Interface review of a minibinder against DrrA

The binder covered a largely helical surface of DrrA, the daunorubicin/doxorubicin resistance ATP-binding protein from Eubacteriales, where aromatic side chains and leucines lay among arginines and other polar groups. All structures and effects described here are predictions from a model, and none has been checked by experiment.

Target sequence: MSEIAIHTQKLGKSYDGAVYALHDLSLEIPTGAVFGFLGPNGAGKTTTIKLLSGLLKPTEGSCTVLGIQPEKKPSELHRVCGIVTETARMYGRLTGMENMMFFGQAQGLERRESRQRAEILLKSLDLWDSRDKKLADDSTGMVQRLSLARAMIAKPKLLLLDEPTNGLDRESVLHVNSMILDLARREGVTVFLCTHQLRDAQELCDSFGIVSRGKMLACGDLESLSREVGLSLQVRFRLREGKIPDELQRLDDESWGRDIADEEEMPKLISGLVSSGNEIFEAKLVRPSLEDIYSRFVELRGNGK

Starting binder, 67 residues: GLSEQIKEVLEMVREYDRTGLIPKNEVLERLEETLDATREYFEQGKLTDANARDYFKLERYLQRISQ

This is the structural model for those sequences.
Amino acid sequence: MSEIAIHTQKLGKSYDGAVYALHDLSLEIPTGAVFGFLGPNGAGKTTTIKLLSGLLKPTEGSCTVLGIQPEKKPSELHRVCGIVTETARMYGRLTGMENMMFFGQAQGLERRESRQRAEILLKSLDLWDSRDKKLADDSTGMVQRLSLARAMIAKPKLLLLDEPTNGLDRESVLHVNSMILDLARREGVTVFLCTHQLRDAQELCDSFGIVSRGKMLACGDLESLSREVGLSLQVRFRLREGKIPDELQRLDDESWGRDIADEEEMPKLISGLVSSGNEIFEAKLVRPSLEDIYSRFVELRGNGK
Amino acid sequence: GLSEQIKEVLEMVREYDRTGLIPKNEVLERLEETLDATREYFEQGKLTDANARDYFKLERYLQRISQ
């Protein structure tokens, strides 16, 4: 059996007993996967992170994280889980190094191990030279990178990340995302990523859950989600015209294309175009973006409730 | 000391959960004070490993009760 890091069964949370901030969430996330939990602010992302980390008790349903029921054994879970939230407590009076040492101690690491881990993490996130500055003097991007470094101090098996790159410049986003990917691919760390940044999620995540108004509308990888909403692969050719097959549609002055079911159709289309006297300058396979897919799901299922 | 302060606030949280008779704001204030004290002990080089491990429990209670 494949090992599952996060398993939820009809998980739900209502703060007032009437309106559910999260309802009927059922999902399984394999160990080592990078999973994107995608939706706007208020869609249930932060509530889900809090349930998975044991900060909230479910109203309905259940979850198991790394074999642990978070609400029953939260201290055990937090020893193996790193958490980044927008509201995480950051001590502005402490330096970056002191923050790392404090949380290393809180995680039960020996002082020497905390120092060794802190050095590795601060160097890898480009924070080593500033390690002795108080956080109050750091930029927003540096503070966010430190929050991620801190979450990793005890070599977690799971990262629960709530908008970890929000408010960062593009260079910082690429750096953080590269680090997340390295942890997953090289160290087998499982990542649960809450974000509304769909382009970044597309680059980073293996699979996705699309959330709106407290409900997950769909779950799967990019290909399966595309199929579910009827979005297809497309081929596009820039060419000097010979005889154009009827199935191709003109897209602009020099470009022709159509939807295809399988990329294996493309070699045959290319051969046919050349045989019909066309001169091909560019041939590309265009996949639906996560943004296209997300918009379609919200349109088809989110509005219908 | 800090150990005693932590013990007192944890008992206060337990009583809050059991009875609901302690005002929410009073529990939250005491949790905030205890978390601040933990940081201060760390800055002074006085934070024990046992008390450091209580940090995440205190933070969890603060966040849960703030809901």
């Amino acid at each position: 059996m494949s090992e599952i890091a996060i398993h939820t069964q009809k998980l739900g949370k209502s703060y007032d007993g009437a309106v559910y901030a999260l309802h009927d969430l059922s999902l399984e996330i394999p160990t080592g996967a990078v999973f994107g939990f995608l939706g706007p602010n208020g869609a249930g992302k932060t509530t889900t992170i809090k349930l998975l980390s044991g900060l909230l008790k479910p109203t309905e349903g259940s979850c198991t994280v790394l074999g642990i029921q978070p609400e029953k054994k939260p201290s055990e879970l937090h020893r193996v889980c790193g958490i980044v939230t927008e509201t995480a407590r950051m001590y502005g009076r402490l330096t970056g190094m002191e923050n790392m040492m404090f949380f290393g101690q809180a995680q039960g690491l020996e002082r020497r191990e905390s120092r060794q881990r802190a050095e590795i993490l601060l160097k890898s996130l480009d924070l080593w030279d500033s390690r002795d500055k108080k956080l109050a003097d750091d930029s927003t991007g540096m503070v966010q990178r430190l929050s991620l470094a801190r979450a990793m101090i005890a070599k977690p098996k799971l990262l629960l990340l709530d908008e970890p790159t929000n408010g960062l410049d593009r260079e910082s986003v690429l750096h953080v995302n590269s680090m997340i990917l390295d942890l997953a691919r090289r160290e087998g760390v499982t990542v649960f990523l809450c974000t509304h940044q769909l382009r970044d999620a597309q680059e980073l995540c293996d699979s996705f859950g699309i959330v709106s108004r407290g409900k997950m509308l769909a779950c799967g990888d990019l290909e399966s989600l595309s199929r579910e909403v009827g979005l297809s692969l497309q081929v596009r050719f820039r060419l000097r015209e010979g005889k154009i097959p009827d199935e191709l549609q003109r897209l602009d002055d020099e470009s022709w294309g159509r939807d295809i079911a399988d990329e294996e159709e493309m070699p045959k289309l290319i051969s046919g175009l050349v045989s019909s006297g066309n001169e091909i300058f560019e041939a590309k396979l265009v996949r639906p973006s996560l943004e296209d897919i997300y918009s379609r799901f919200v349109e088809l299922r989110g509005n219908g409730k | 000391g800090l150990s005693e302060q932590i013990k007192e606030v944890l008992e206060m949280v337990r009583e809050y959960d059991r009875t609901g008779l302690i005002p929410k704001n009073e529990v939250l204030e005491r949790l905030e004070e205890t978390l601040d004290a933990t940081r201060e002990y760390f800055e002074q080089g006085k934070l024990t490993d046992a008390n450091a491990r209580d940090y995440f429990k205190l933070e969890r209670y603060l966040q849960r009760i703030s809901q």

The first variant changed Y to A at position 55, in the binder's third helix, where the tyrosine rested against target Y91, F102 and F103. Predicted binding was much weaker than for the starting design, and no reliable bound arrangement emerged. Alanine probably left too little side chain to meet this aromatic cluster.

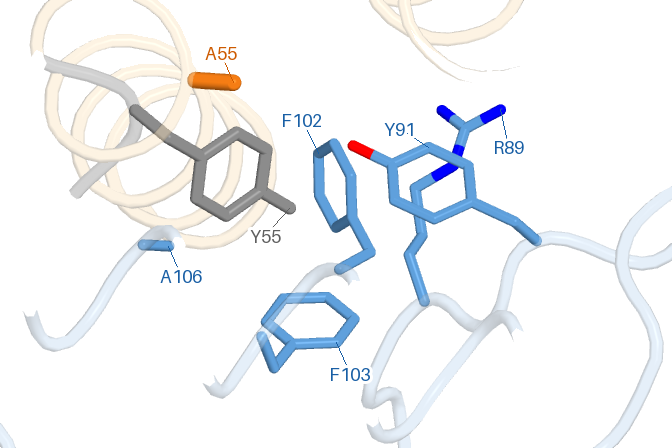
Y to A at position 55 near target Y91, F102 and F103, with the old side chain gray, the new one orange and target residues blue. Dashes in these pictures mark polar contacts in a single prediction; the text follows the consensus of the predictions, so the two can differ.

In the second helix, E to N at position 43 replaced a glutamate that lay against target L94. The edit was computed to be strongly unfavorable, and the binder could not be placed with confidence. Asparagine may have lacked the reach for L94, or the charge to complement nearby target R93.

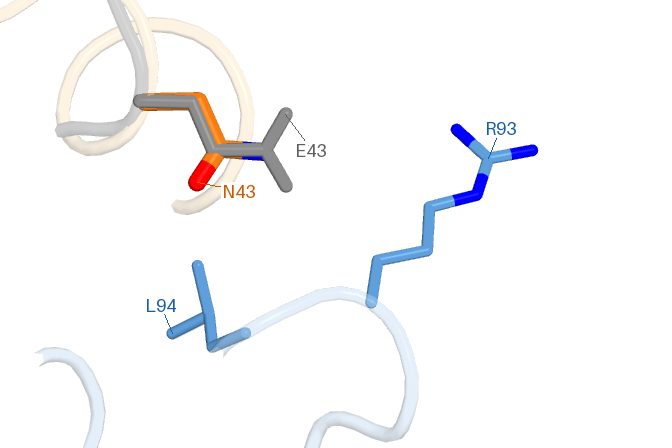
E to N at position 43, overlaid on the earlier design's pose, beside target R93 and L94.

The next variant paired T to G at position 48 with D to P at position 49, where a loop entered the third helix. Binder T48 only grazed target Q105, while D49 hydrogen-bonded to it. Predicted binding fell sharply, leaving no dependable pose. Proline cannot supply that side-chain bond and glycine may have loosened the loop, but their effects were not separated.

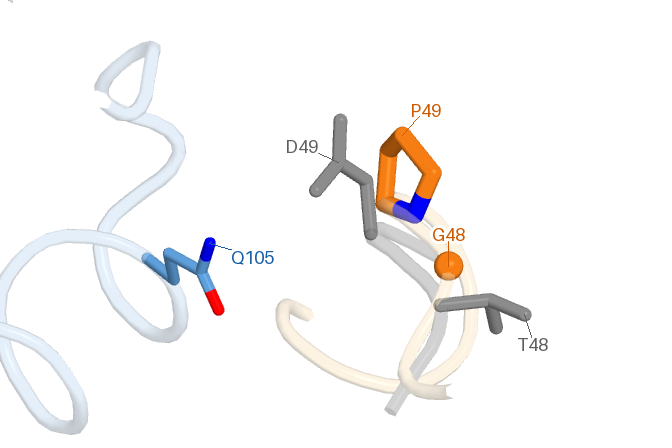
T to G at position 48 and D to P at position 49, with target Q105.

E to D at position 43 came together with L to M at position 47. The glutamate touched target L94, and the loop leucine sat against target F102 while its backbone hydrogen-bonded to target Q105. The pair was computed to be highly unfavorable, and the binder's placement became uncertain. Both edits preserved chemical character, which suggested that length or shape mattered at one or both sites.

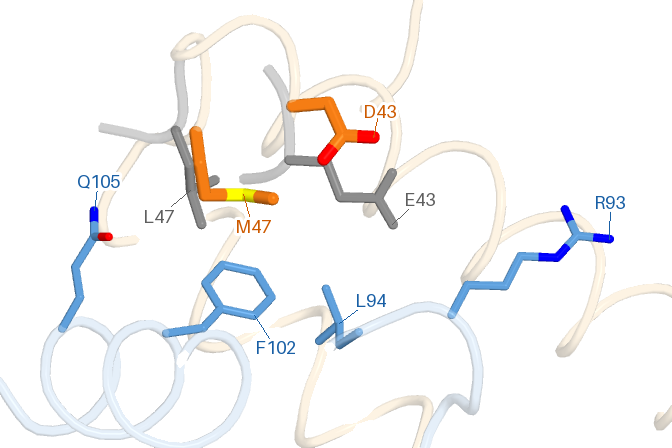
E to D at position 43 and L to M at position 47, among target R93, L94, F102 and Q105.

R to P at position 53 and E to K at position 59 altered residues with only glancing contacts, the arginine with target A106 and G108 and the glutamate with target R89. Modelled binding was far weaker, with no trustworthy complex. Proline may have disrupted the third helix, or lysine may have been repelled by the target's arginines.

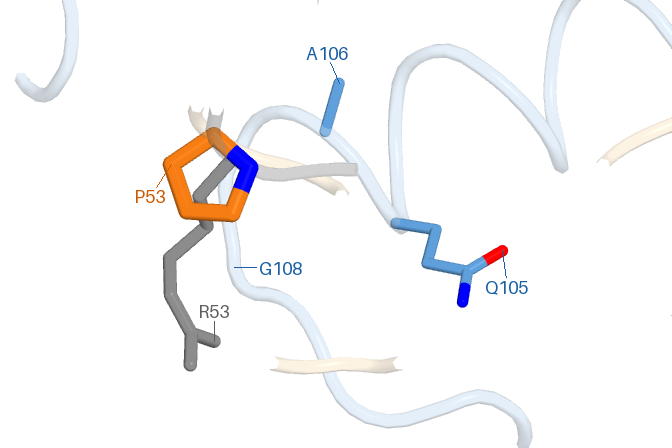
R to P at position 53, overlaid on the earlier design's pose, near target Q105, A106 and G108.

With the starting design still the current lead, R to F at position 60 replaced an arginine lying against target L55, P74 and H78. Predicted binding became much stronger, and this variant became the current lead. The phenylalanine kept those partners and added target G54, while binder Q67 gained a hydrogen bond to the backbone of target L55. A flat, nonpolar ring probably suited this mostly hydrophobic patch better than a flexible, charged chain.

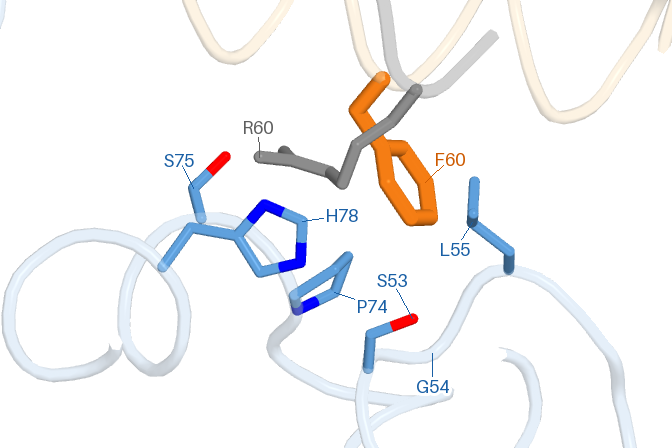
R to F at position 60, with target G54, L55, P74 and H78.

On that background, Y to F at position 55 was combined with E to Q at position 59. In the current lead, the tyrosine hydrogen-bonded to target Y91 and contacted Y91, F102, F103 and A106, while the glutamate brushed target R89 and F103. The combination was computed to be strongly unfavorable. Phenylalanine kept the aromatic neighbours but lost the hydrogen bond and A106, glutamine only skimmed R89, and binder R64 picked up target L55. The missing hydroxyl was a plausible cause, although the lost negative charge could also have contributed.

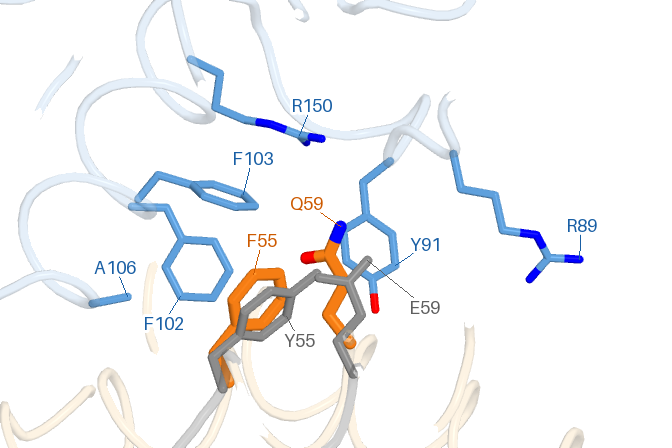
Y to F at position 55 and E to Q at position 59, near target R89, Y91, F102, F103 and A106.

Another variant joined L to M at position 35 with Y to W at position 55. The leucine made only faint contact with target R89 and Y91, and the tyrosine sat in the aromatic cluster, bonded to Y91. Predicted binding was stronger, and both edits joined F60 in the current lead. Tryptophan lay against target R89, Y91, F102 and F103 and also hydrogen-bonded to Y91, as did the backbone of binder M35. Binder R39 gained contact with target R93, while binder F56 lost target F103. A larger ring that could still donate a hydrogen bond may explain the gain, but neither edit was tried alone.

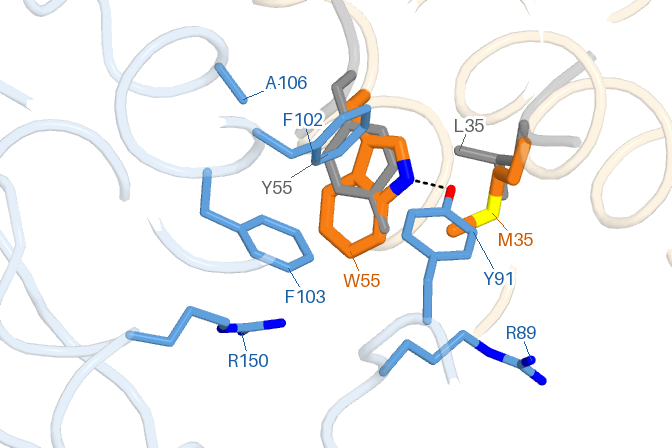
L to M at position 35 and Y to W at position 55, near target R89, Y91, F102 and F103.

W to I at position 55 then exchanged that ring, which spanned target R89 and the aromatic cluster, for a branched aliphatic group. Computed binding weakened greatly. Isoleucine touched target F102, F103 and A106 but not R89 or Y91, and binder M35 now leaned on Y91 without its backbone hydrogen bond. Hydrophobic contact with only part of the cluster appeared insufficient.

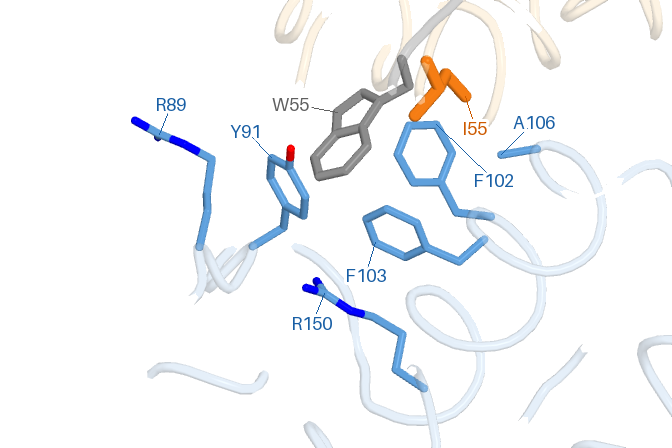
W to I at position 55, with target R89, Y91, F102, F103 and A106.

W to M at position 55 put a flexible chain in place of the same tryptophan and its bond to target Y91. This was computed to be very unfavorable relative to the current lead. Methionine reached only target F102, F103 and A106, and the backbone bond from binder M35 again disappeared. Together, the variants at position 55 pointed to a need for an aromatic ring with a polar group able to engage Y91.

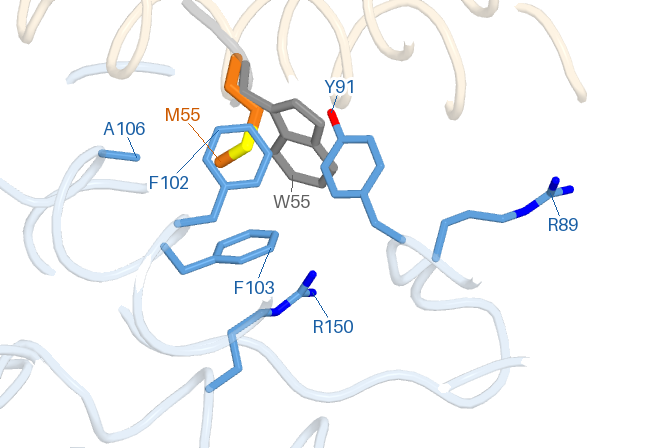
W to M at position 55, with target R89, Y91, F102, F103 and A106.

L to I at position 47 and D to A at position 49 changed the leucine against target F102 and the aspartate beyond it, both hydrogen-bonded to target Q105, the leucine through its backbone. Predicted binding was far weaker, and no convincing pose was found. Alanine could not replace the aspartate's bond, and isoleucine's branching near the backbone might have shifted the loop. Either could have been responsible.

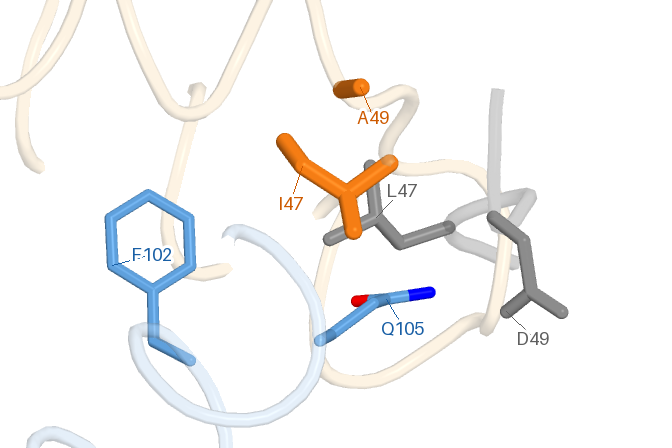
L to I at position 47 and D to A at position 49, beside target F102 and Q105.

A to T at position 52 enlarged a small residue nestled against target Q105. The edit was computed to be strongly unfavorable, with the bound geometry left unresolved. There may have been no room for threonine, which also favors helices less than alanine does.

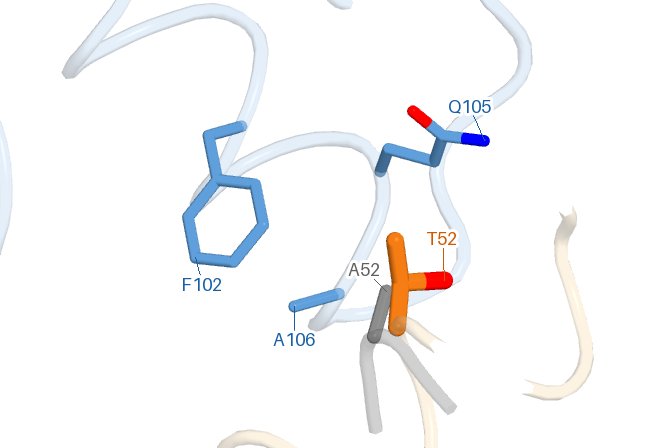
A to T at position 52, near target F102, Q105 and A106.

Toward the end of the third helix, Q to E at position 63 added a charge to a residue resting on target L55. Modelled binding dropped steeply. Glutamate still touched L55, so the contacts did not explain the result, though holding a charge beside a nonpolar side chain may have been costly.

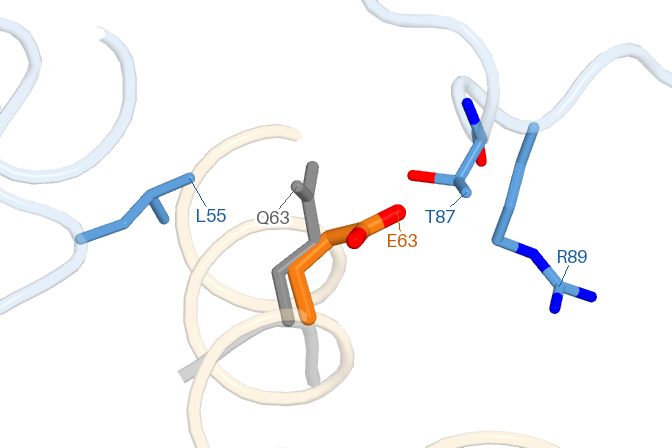
Q to E at position 63, with target L55, T87 and R89.

E to M at position 32 was paired with R to S at position 53. The glutamate formed a salt bridge with target R89, whereas the arginine lay at the fringe of target Q105 and A106. Predicted binding was much weaker, and the binder had no reliable placement. Removing the salt bridge was a likely cause, but serine could also have destabilized the helix.

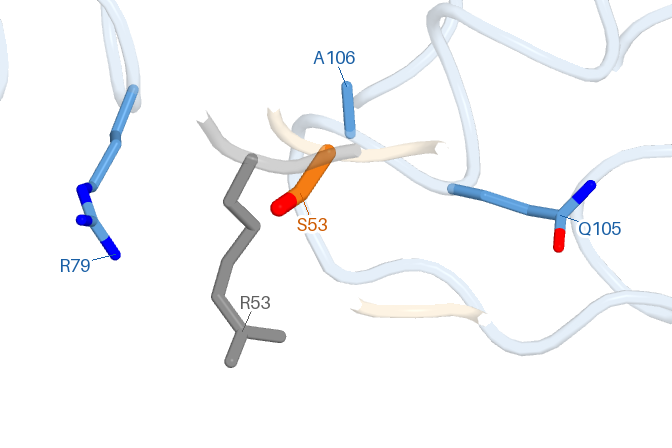
R to S at position 53, near target R79, Q105 and A106.

R to V at position 39 came with F to P at position 56. The arginine contacted target Y91, R93 and L94, with its positive charge close to that of R93, and the phenylalanine touched target A106 and Q107. The pair was computed to be favorable and was carried into the current lead. Valine kept the arginine's partners and added target F102, while proline retained only A106. Salt bridges formed from binder E43 to target R93 and from binder E59 to target R150, although binder M35 lost its backbone bond to Y91. Relief of charge repulsion plausibly helped, but the proline's share remained unknown.

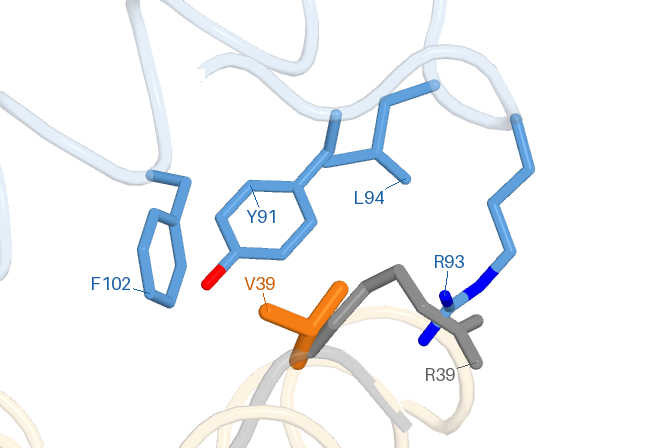
R to V at position 39, among target Y91, R93, L94 and F102.

That variant ranked highest overall, with much stronger predicted binding than the starting design and a confidently modelled interface. It carried M35, V39, W55, P56 and F60.

Final binder sequence: GLSEQIKEVLEMVREYDRTGLIPKNEVLERLEETMDATVEYFEQGKLTDANARDWPKLEFYLQRISQ

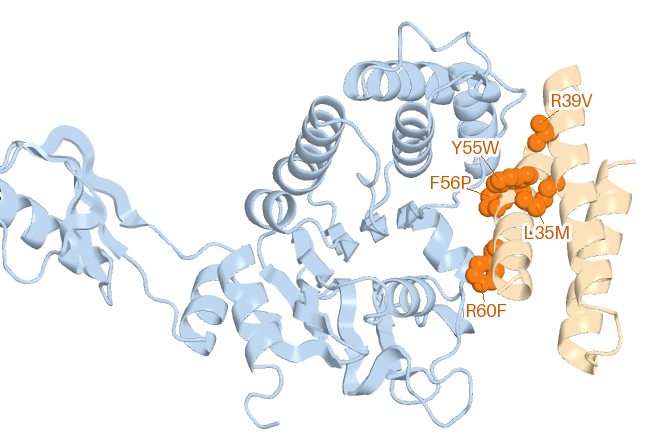
The final complex, with the target pale blue, the binder pale orange and side chains that differ from the start as orange spheres.

The predictions favored a binder with a hydrogen-bonding aromatic at position 55, facing target Y91, F102 and F103, and a nonpolar ring at position 60, against target L55, P74 and H78. Binder T38, V39, F42 and L47 covered the surface around target L94 and F102, although T38 and F42 were never varied. Target Q105 was held by the binder's L47 backbone, a hydrogen-bonding D49 and a small A52. Glutamates at binder positions 32, 43 and 59 complemented target R89, R93 and R150, respectively.

The predictions argued against small or aliphatic residues at position 55, shorter side chains at 43, added bulk at 52 and negative charge at 63. With less certainty, because the edits came in pairs, they also favored leaving positions 47 to 49 intact, keeping the acid at 32, and avoiding positive charge at 39 and 59, beside the target's arginines.